Minibinder design against a DUF1883 domain-containing protein

The target is a DUF1883 domain-containing protein from Morganellaceae.

Target sequence: MPSVSHVLTREYLESETTLSITCSHQTNVLVMDDENYAAFKNDEPYDWIGGFSSVFPVRITVSTPGYWNIVFSLPDTLSSSEFDYVINKR

Starting binder sequence: NVVLMGNITIPKLKRILDVLKLGATAEDLEEFLEIVENNREKYKDEPEEYEAFIKEIEEEIERKRQ

Here is the predicted structure of the unmutated complex.
Amino acid sequence: MPSVSHVLTREYLESETTLSITCSHQTNVLVMDDENYAAFKNDEPYDWIGGFSSVFPVRITVSTPGYWNIVFSLPDTLSSSEFDYVINKR
Amino acid sequence: NVVLMGNITIPKLKRILDVLKLGATAEDLEEFLEIVENNREKYKDEPEEYEAFIKEIEEEIERKRQ
Repeated sequence: MPSVSHVLTREYLESETTLSITCSHQTNVLVMDDENYAAFKNDEPYDWIGGFSSVFPVRITVSTPGYWNIVFSLPDTLSSSEFDYVINKR
Repeated sequence: NVVLMGNITIPKLKRILDVLKLGATAEDLEEFLEIVENNREKYKDEPEEYEAFIKEIEEEIERKRQ
């Protein structure tokens, strides 16, 4: 298991869906497919869309339909139970 | 489509609003208001807290438009 603490939500998204995401804390907001999520969990090279955000909402658009993993990577000092988010799909 | 994560409580939504106050536009806050309004049924057991929170969002939208 990777040492990186994270929160995951997996959502089916249509092509050209834009996610509007607001978090309770500044964090990395990463969107990736299942292959890359498996690599992320295994501390292997992976690709993603998004990045660190300190200003919200952050907007992320996917171009390919399917299930996407929305990953909030948390600093070591933050428990997942203290982390909250809201997502709007457009 | 509007998605509100799980069974998020009003105190947790207030923390989200506090983040939005830092940099969101009035339009961003209107989007947030729609999310909360579309999920009214989830808060039917705490109507006074819910309506006060709606008013809080509306007041912030007004502040951003001044």

All structures and changes in binding described here are predicted by computation, not measured.

Against the reference (the best design so far, initially the starting binder), the L13Q/L20K candidate loses heavily on predicted affinity. Both leucines are in the binder's first helix, where L13 grazes target V86 and L20 rests against target T22. The candidate cannot be placed reliably on the target, possibly because polar side chains replace a water-excluding surface.

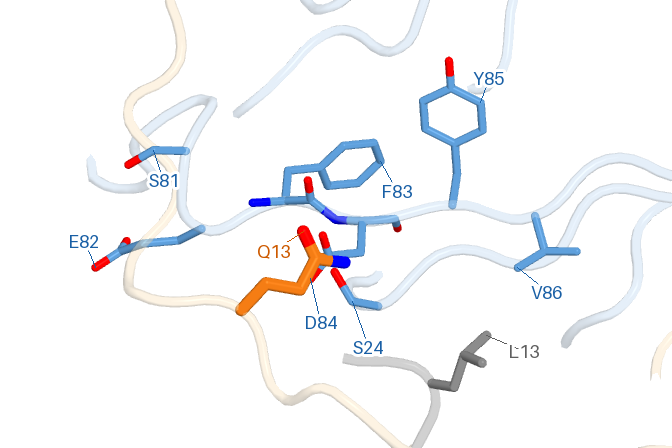
L13Q, overlaid on the earlier pose near target D84, Y85 and V86, with the old side chain gray, the new one orange and target residues blue. In every panel, a dashed line is a polar contact in that particular model; only those that persist from model to model count as bonds in the text.

Predicted affinity after I16E/L20W/I35V is sharply reduced. I16, in the first helix, nestles between target stretches T22–S24 and D84–V86, while I35, in the second, lies against target V86 and N88. No dependable complex emerges. A carboxylate buried near target D84 is a plausible cause, though the bulkier W20 and shorter V35 may contribute.

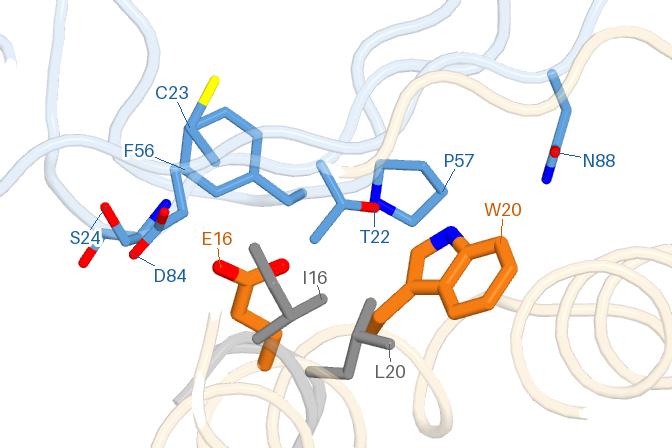
I16E and L20W with target T22, S24, F56 and D84.

K12Y/E31S makes predicted binding much weaker. K12, in the first helix, forms a salt bridge with target D84. E31, in the second, pairs with target R59 and R90 and hydrogen-bonds to target S20 and N88. The new binding mode is uncertain, but neither replacement carries the charge those salt bridges require.

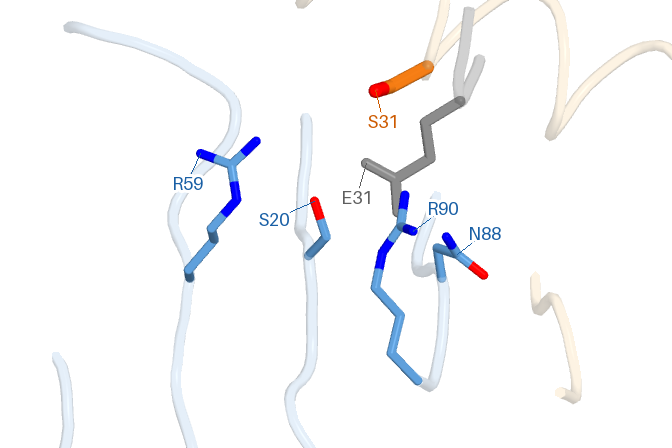
E31S with target S20, R59, N88 and R90.

Judged against the reference, V3T/D28H/E31Q greatly diminishes predicted binding. V3, in the binder's strand, makes a backbone hydrogen bond with target I87, and D28, in the second helix, lies against target P57 and pairs with R59. No trustworthy placement results. Removing both acids that face target R59 is a likely cause, although T3 is not tested separately.

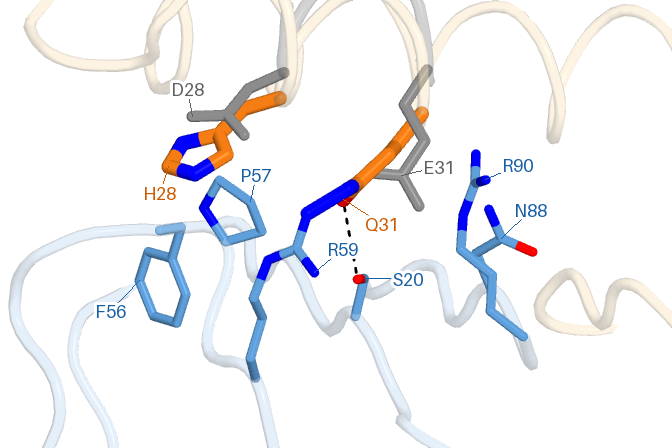
E31Q and D28H with target P57, R59 and R90.

R15K/D28F is predicted to leave a far poorer binder, with no well-defined complex. R15, in the first helix, forms a salt bridge with target D84. Lysine keeps that positive charge, whereas phenylalanine at 28 puts an uncharged ring in place of a partner for target R59, making it the likelier problem.

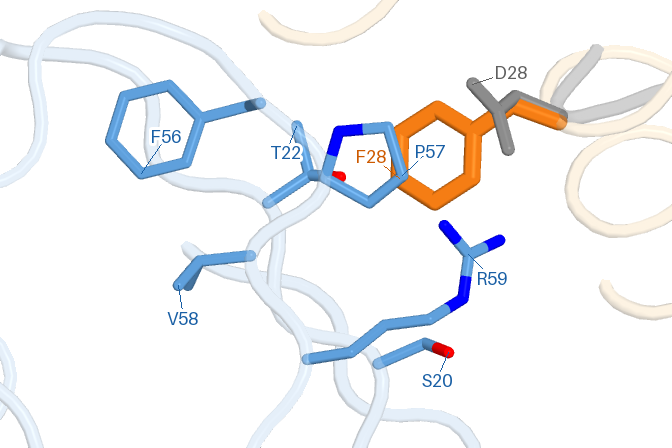
D28F, overlaid on the earlier pose near target F56, P57 and R59.

The R15Y/V19F candidate loses by a wide margin on predicted affinity. V19, in the first helix, fits against target S24 and F56. The new contacts cannot be read with confidence, but phenylalanine may crowd this spot, and tyrosine cannot keep the salt bridge with target D84.

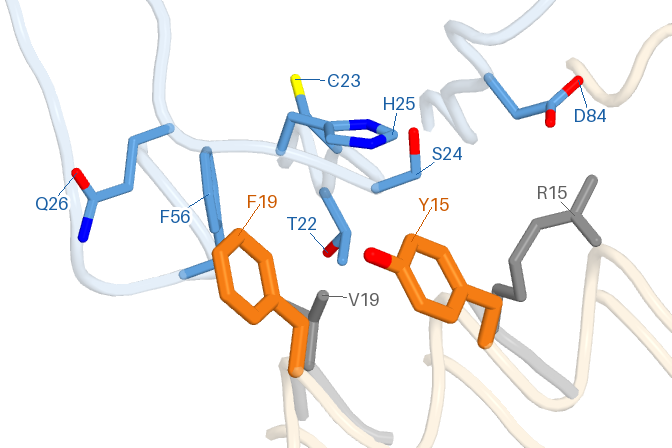
V19F and R15Y with target S24, F56 and D84.

Predicted affinity after V2N/K12H/D28E is reduced. In the strand, where V2 only skims target N88, N2 gains a backbone hydrogen bond with target K89. However, H12 trades the salt bridge with target D84 for a hydrogen bond, and E28 loses target R59 despite keeping its charge. Binder E31 also lets go of target S20. The lost charge pairs probably outweigh the gain.

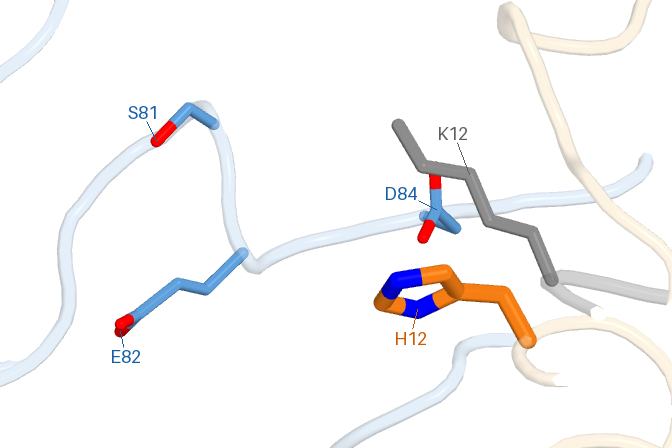
K12H with target S81, E82 and D84.

V2W/K12N/I35T makes predicted binding weaker. W2 leans on target N88, and binder R15 gains contact with target S24. N12 hydrogen-bonds to target D84 without a salt bridge, while T35 hydrogen-bonds to target N88 but gives up the nonpolar contact with V86. The new hydrogen bonds appear to be poor substitutes.

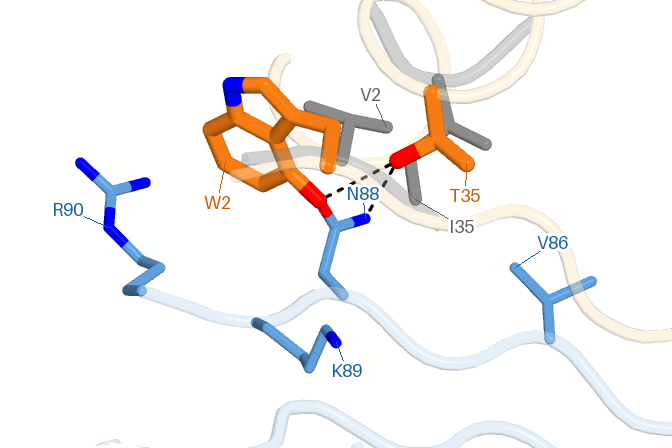
V2W and I35T with target V86, N88 and K89.

K12H/L20F greatly diminishes predicted binding, and the binder has no reliable position. Histidine, usually uncharged, is again an unlikely partner for target D84. Since the earlier H12 candidate still forms a complex, the ring replacing leucine beside target T22 may add a problem of fit.

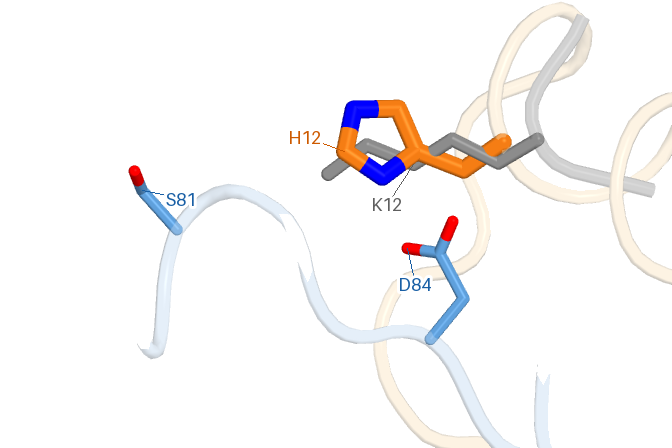
K12H with target S81 and D84.

V2S/K12R is predicted to give a better binder. Like valine, S2 touches the target only lightly, here around I87–K89. R12 keeps the salt bridge with target D84, adds a hydrogen bond to the backbone of target S81 and reaches E82. Arginine's broad, hydrogen-bonding tip seems suited to this acidic patch, though the two replacements are not separated. This candidate becomes the reference.

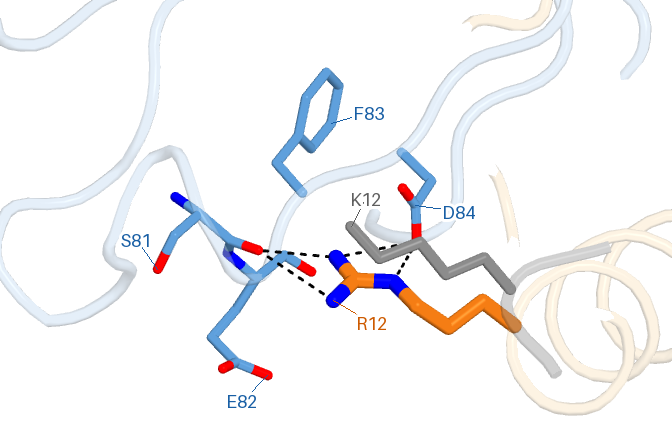
K12R with target S81, E82 and D84.

Against the new reference, the G23Q/A24I candidate falls far behind on predicted affinity. Binder G23 and A24, in the loop after the first helix, brush target F56, and A24 also brushes P57. These faint contacts do not explain why no credible complex forms. The loop may need glycine's flexibility or lack room for larger side chains.

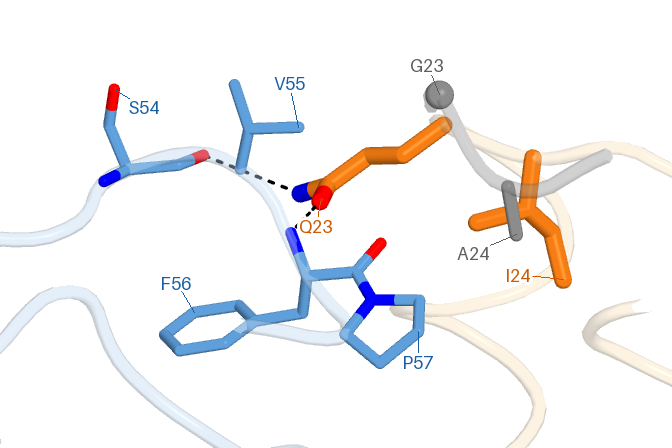
G23Q and A24I with target V55, F56 and P57.

Predicted affinity after V19A/A24N is much reduced, and the placement is unresolved. Alanine at 19 offers less surface to target S24 and F56, while asparagine brings a larger, polar group to the loop near target F56 and P57. Either could be responsible.

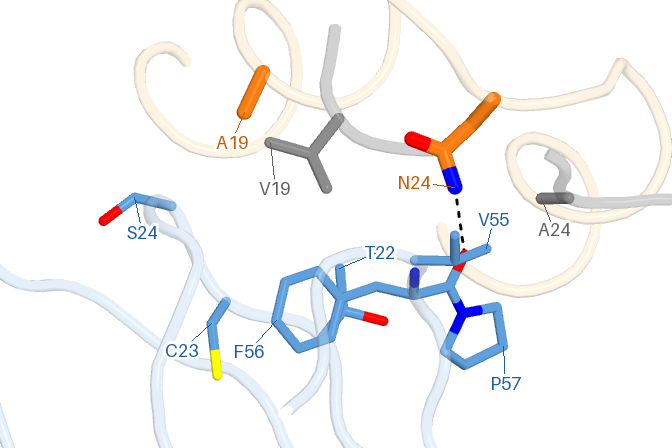
V19A and A24N with target S24, F56 and P57.

R15Q/V19A/E31W makes predicted binding far weaker. Q15 loses arginine's salt bridge with target D84 and its hydrogen bond to the E82 backbone. A19 only just reaches target T22, C23 and F56. W31 lies against target N88 but forfeits the hydrogen bonds to S20 and N88 and the salt bridges with R59 and R90. Binder I35 also leaves target V86 and N88, suggesting that the bulky ring displaces the second helix.

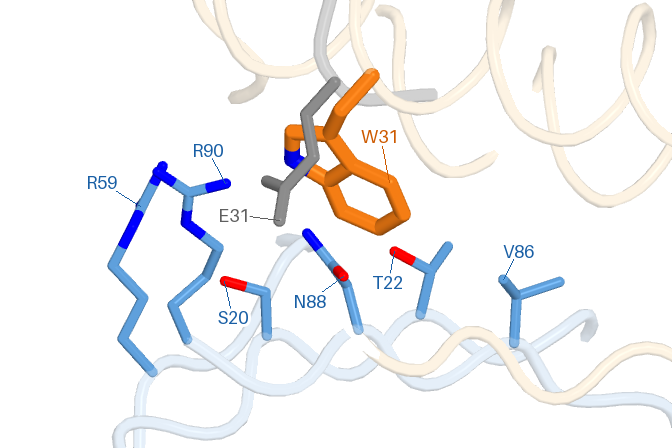
E31W with target S20, R59, N88 and R90.

Judged against the reference, V3L/V19T confers essentially no change in predicted binding. Where V3 now only skims target V86–N88, L3 lies against I87 and hydrogen-bonds to its backbone. T19, similar in shape to valine, keeps target S24 and exchanges the F56 contact for a hydrogen bond to the C23 backbone. Gains and losses may cancel, and neither replacement is kept.

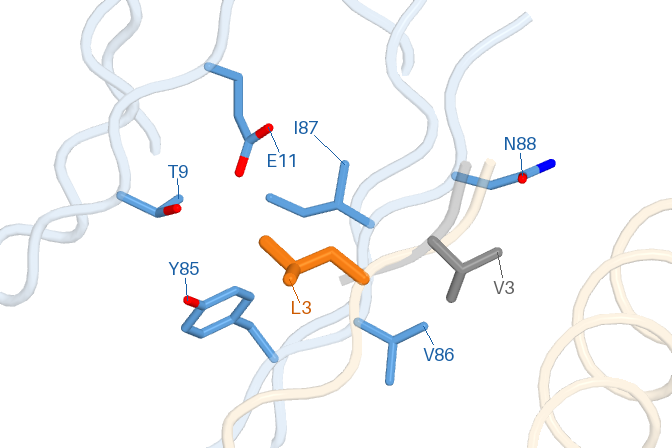
V3L with target V86, I87 and N88.

I8L/N39Q/K42R is predicted to give a better binder. L8, in the loop before the first helix, rests against target D84 just as isoleucine does. Positions 39 and 42, in the second helix, have no persistent target contact before or after. Binder M5 newly meets target V86, but the contacts offer little further explanation. All three replacements enter the reference.

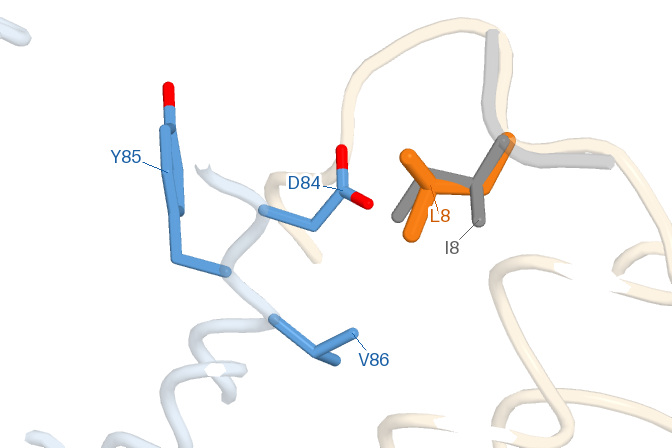
I8L with target D84, Y85 and V86.

The I16W/I35A candidate loses heavily on predicted affinity and yields no dependable complex. Tryptophan is probably too large for the space I16 fills among target T22–S24, D84 and V86. Alanine may be too short to cover target V86 and N88 as I35 does.

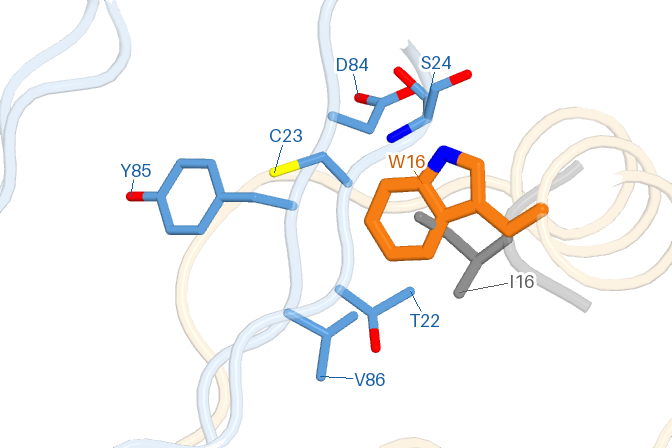
I16W with target T22, S24, D84 and V86.

Predicted affinity after L4K/R15K is improved. In the strand, L4 lies against target E11 and I87. K4 keeps the backbone hydrogen bond with I87 and adds a salt bridge with E11, a plausible source of the gain. K15 settles against target S24, whereas R15 in this reference only grazes target E82. Binder I16 loses target V86. Both replacements are carried forward, and their success together suggests that D28F drives the earlier R15K/D28F loss.

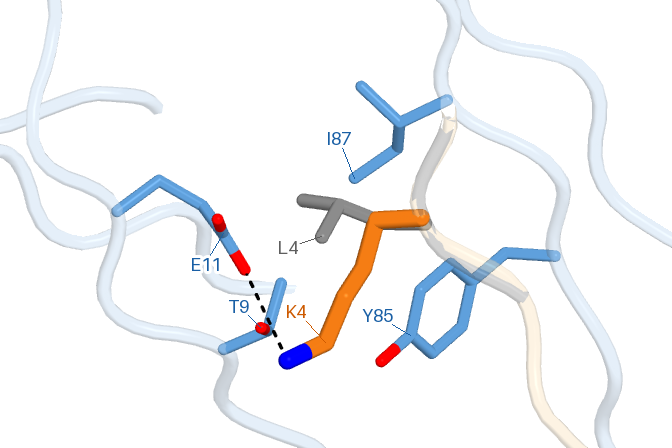
L4K with target T9, E11 and I87.

N1D/V3I/I16D makes predicted binding much weaker, with no reliable placement. Binder N1 and V3 make only glancing contact along target V86–R90, so suspicion falls on position 16. Aspartate there would bury a charge between target T22–S24 and the like-charged D84.

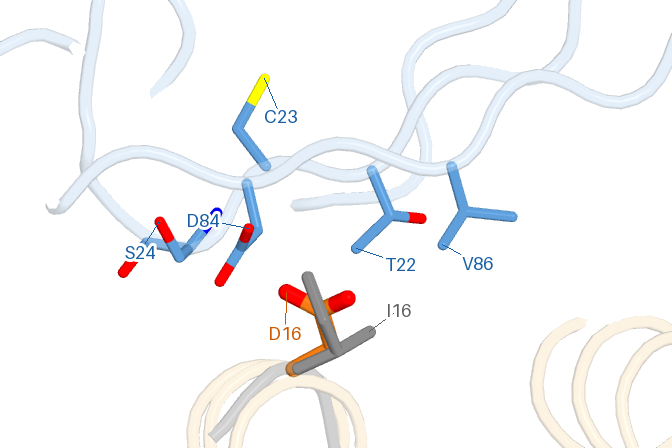
I16D, overlaid on the earlier pose near target T22, S24 and D84.

Judged against the reference, K4M/M5F/R12H greatly diminishes predicted binding. M4 loses the salt bridge with target E11 and takes over M5's contact with target V86. F5 now meets target E11, I87 and K89 and makes the I87 backbone hydrogen bond, while binder S2 loses its bond to K89. The strand appears to slip by one residue. H12 still touches target D84, but without the salt bridge or the S81 hydrogen bond. A new salt bridge from binder K15 to D84 evidently does not compensate.

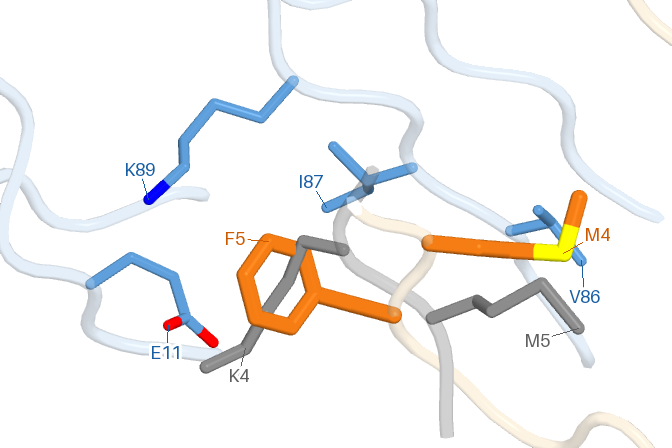
K4M and M5F with target E11, V86, I87 and K89, the earlier binder overlaid on the new pose.

The best design overall carries V2S/L4K/I8L/K12R/R15K/N39Q/K42R. It is predicted to bind far better than the starting binder, with a confidently modelled interface.

Final binder sequence: NSVKMGNLTIPRLKKILDVLKLGATAEDLEEFLEIVENQRERYKDEPEEYEAFIKEIEEEIERKRQ

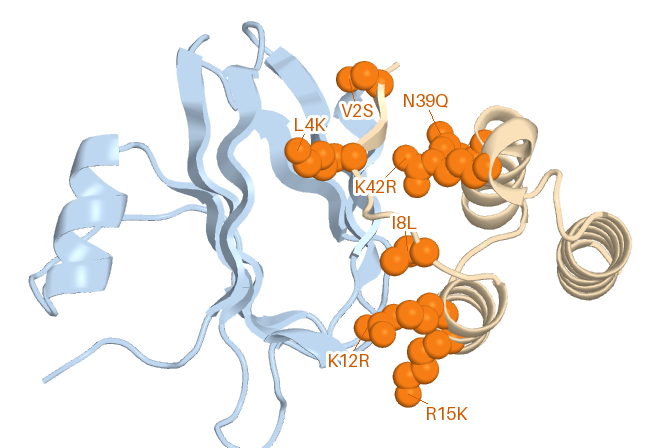
The final complex, with the target pale blue, the binder pale orange and side chains that differ from the start as orange spheres.

The predictions favor a binder with a nonpolar center flanked by matched charges, though the preferences are inferred from replacements made in groups. In the center, medium-sized aliphatic side chains work best: binder I16 against target T22–S24 and D84, V19 and L20 around target F56, and I35 over target V86 and N88. Threonine appears tolerated at 19. The binder's strand pairs through backbone hydrogen bonds from S2 and K4 to target K89 and I87.

Around this center, the favored charges are binder K4 facing target E11, R12 facing target D84, D28 facing target R59, and E31 between target R59 and R90. The predictions argue against neutral residues at 12, 28 and 31, acids at 16, aromatic rings at 16, 19 and 20, smaller residues at 35, and larger ones in the binder's G23–A24 loop.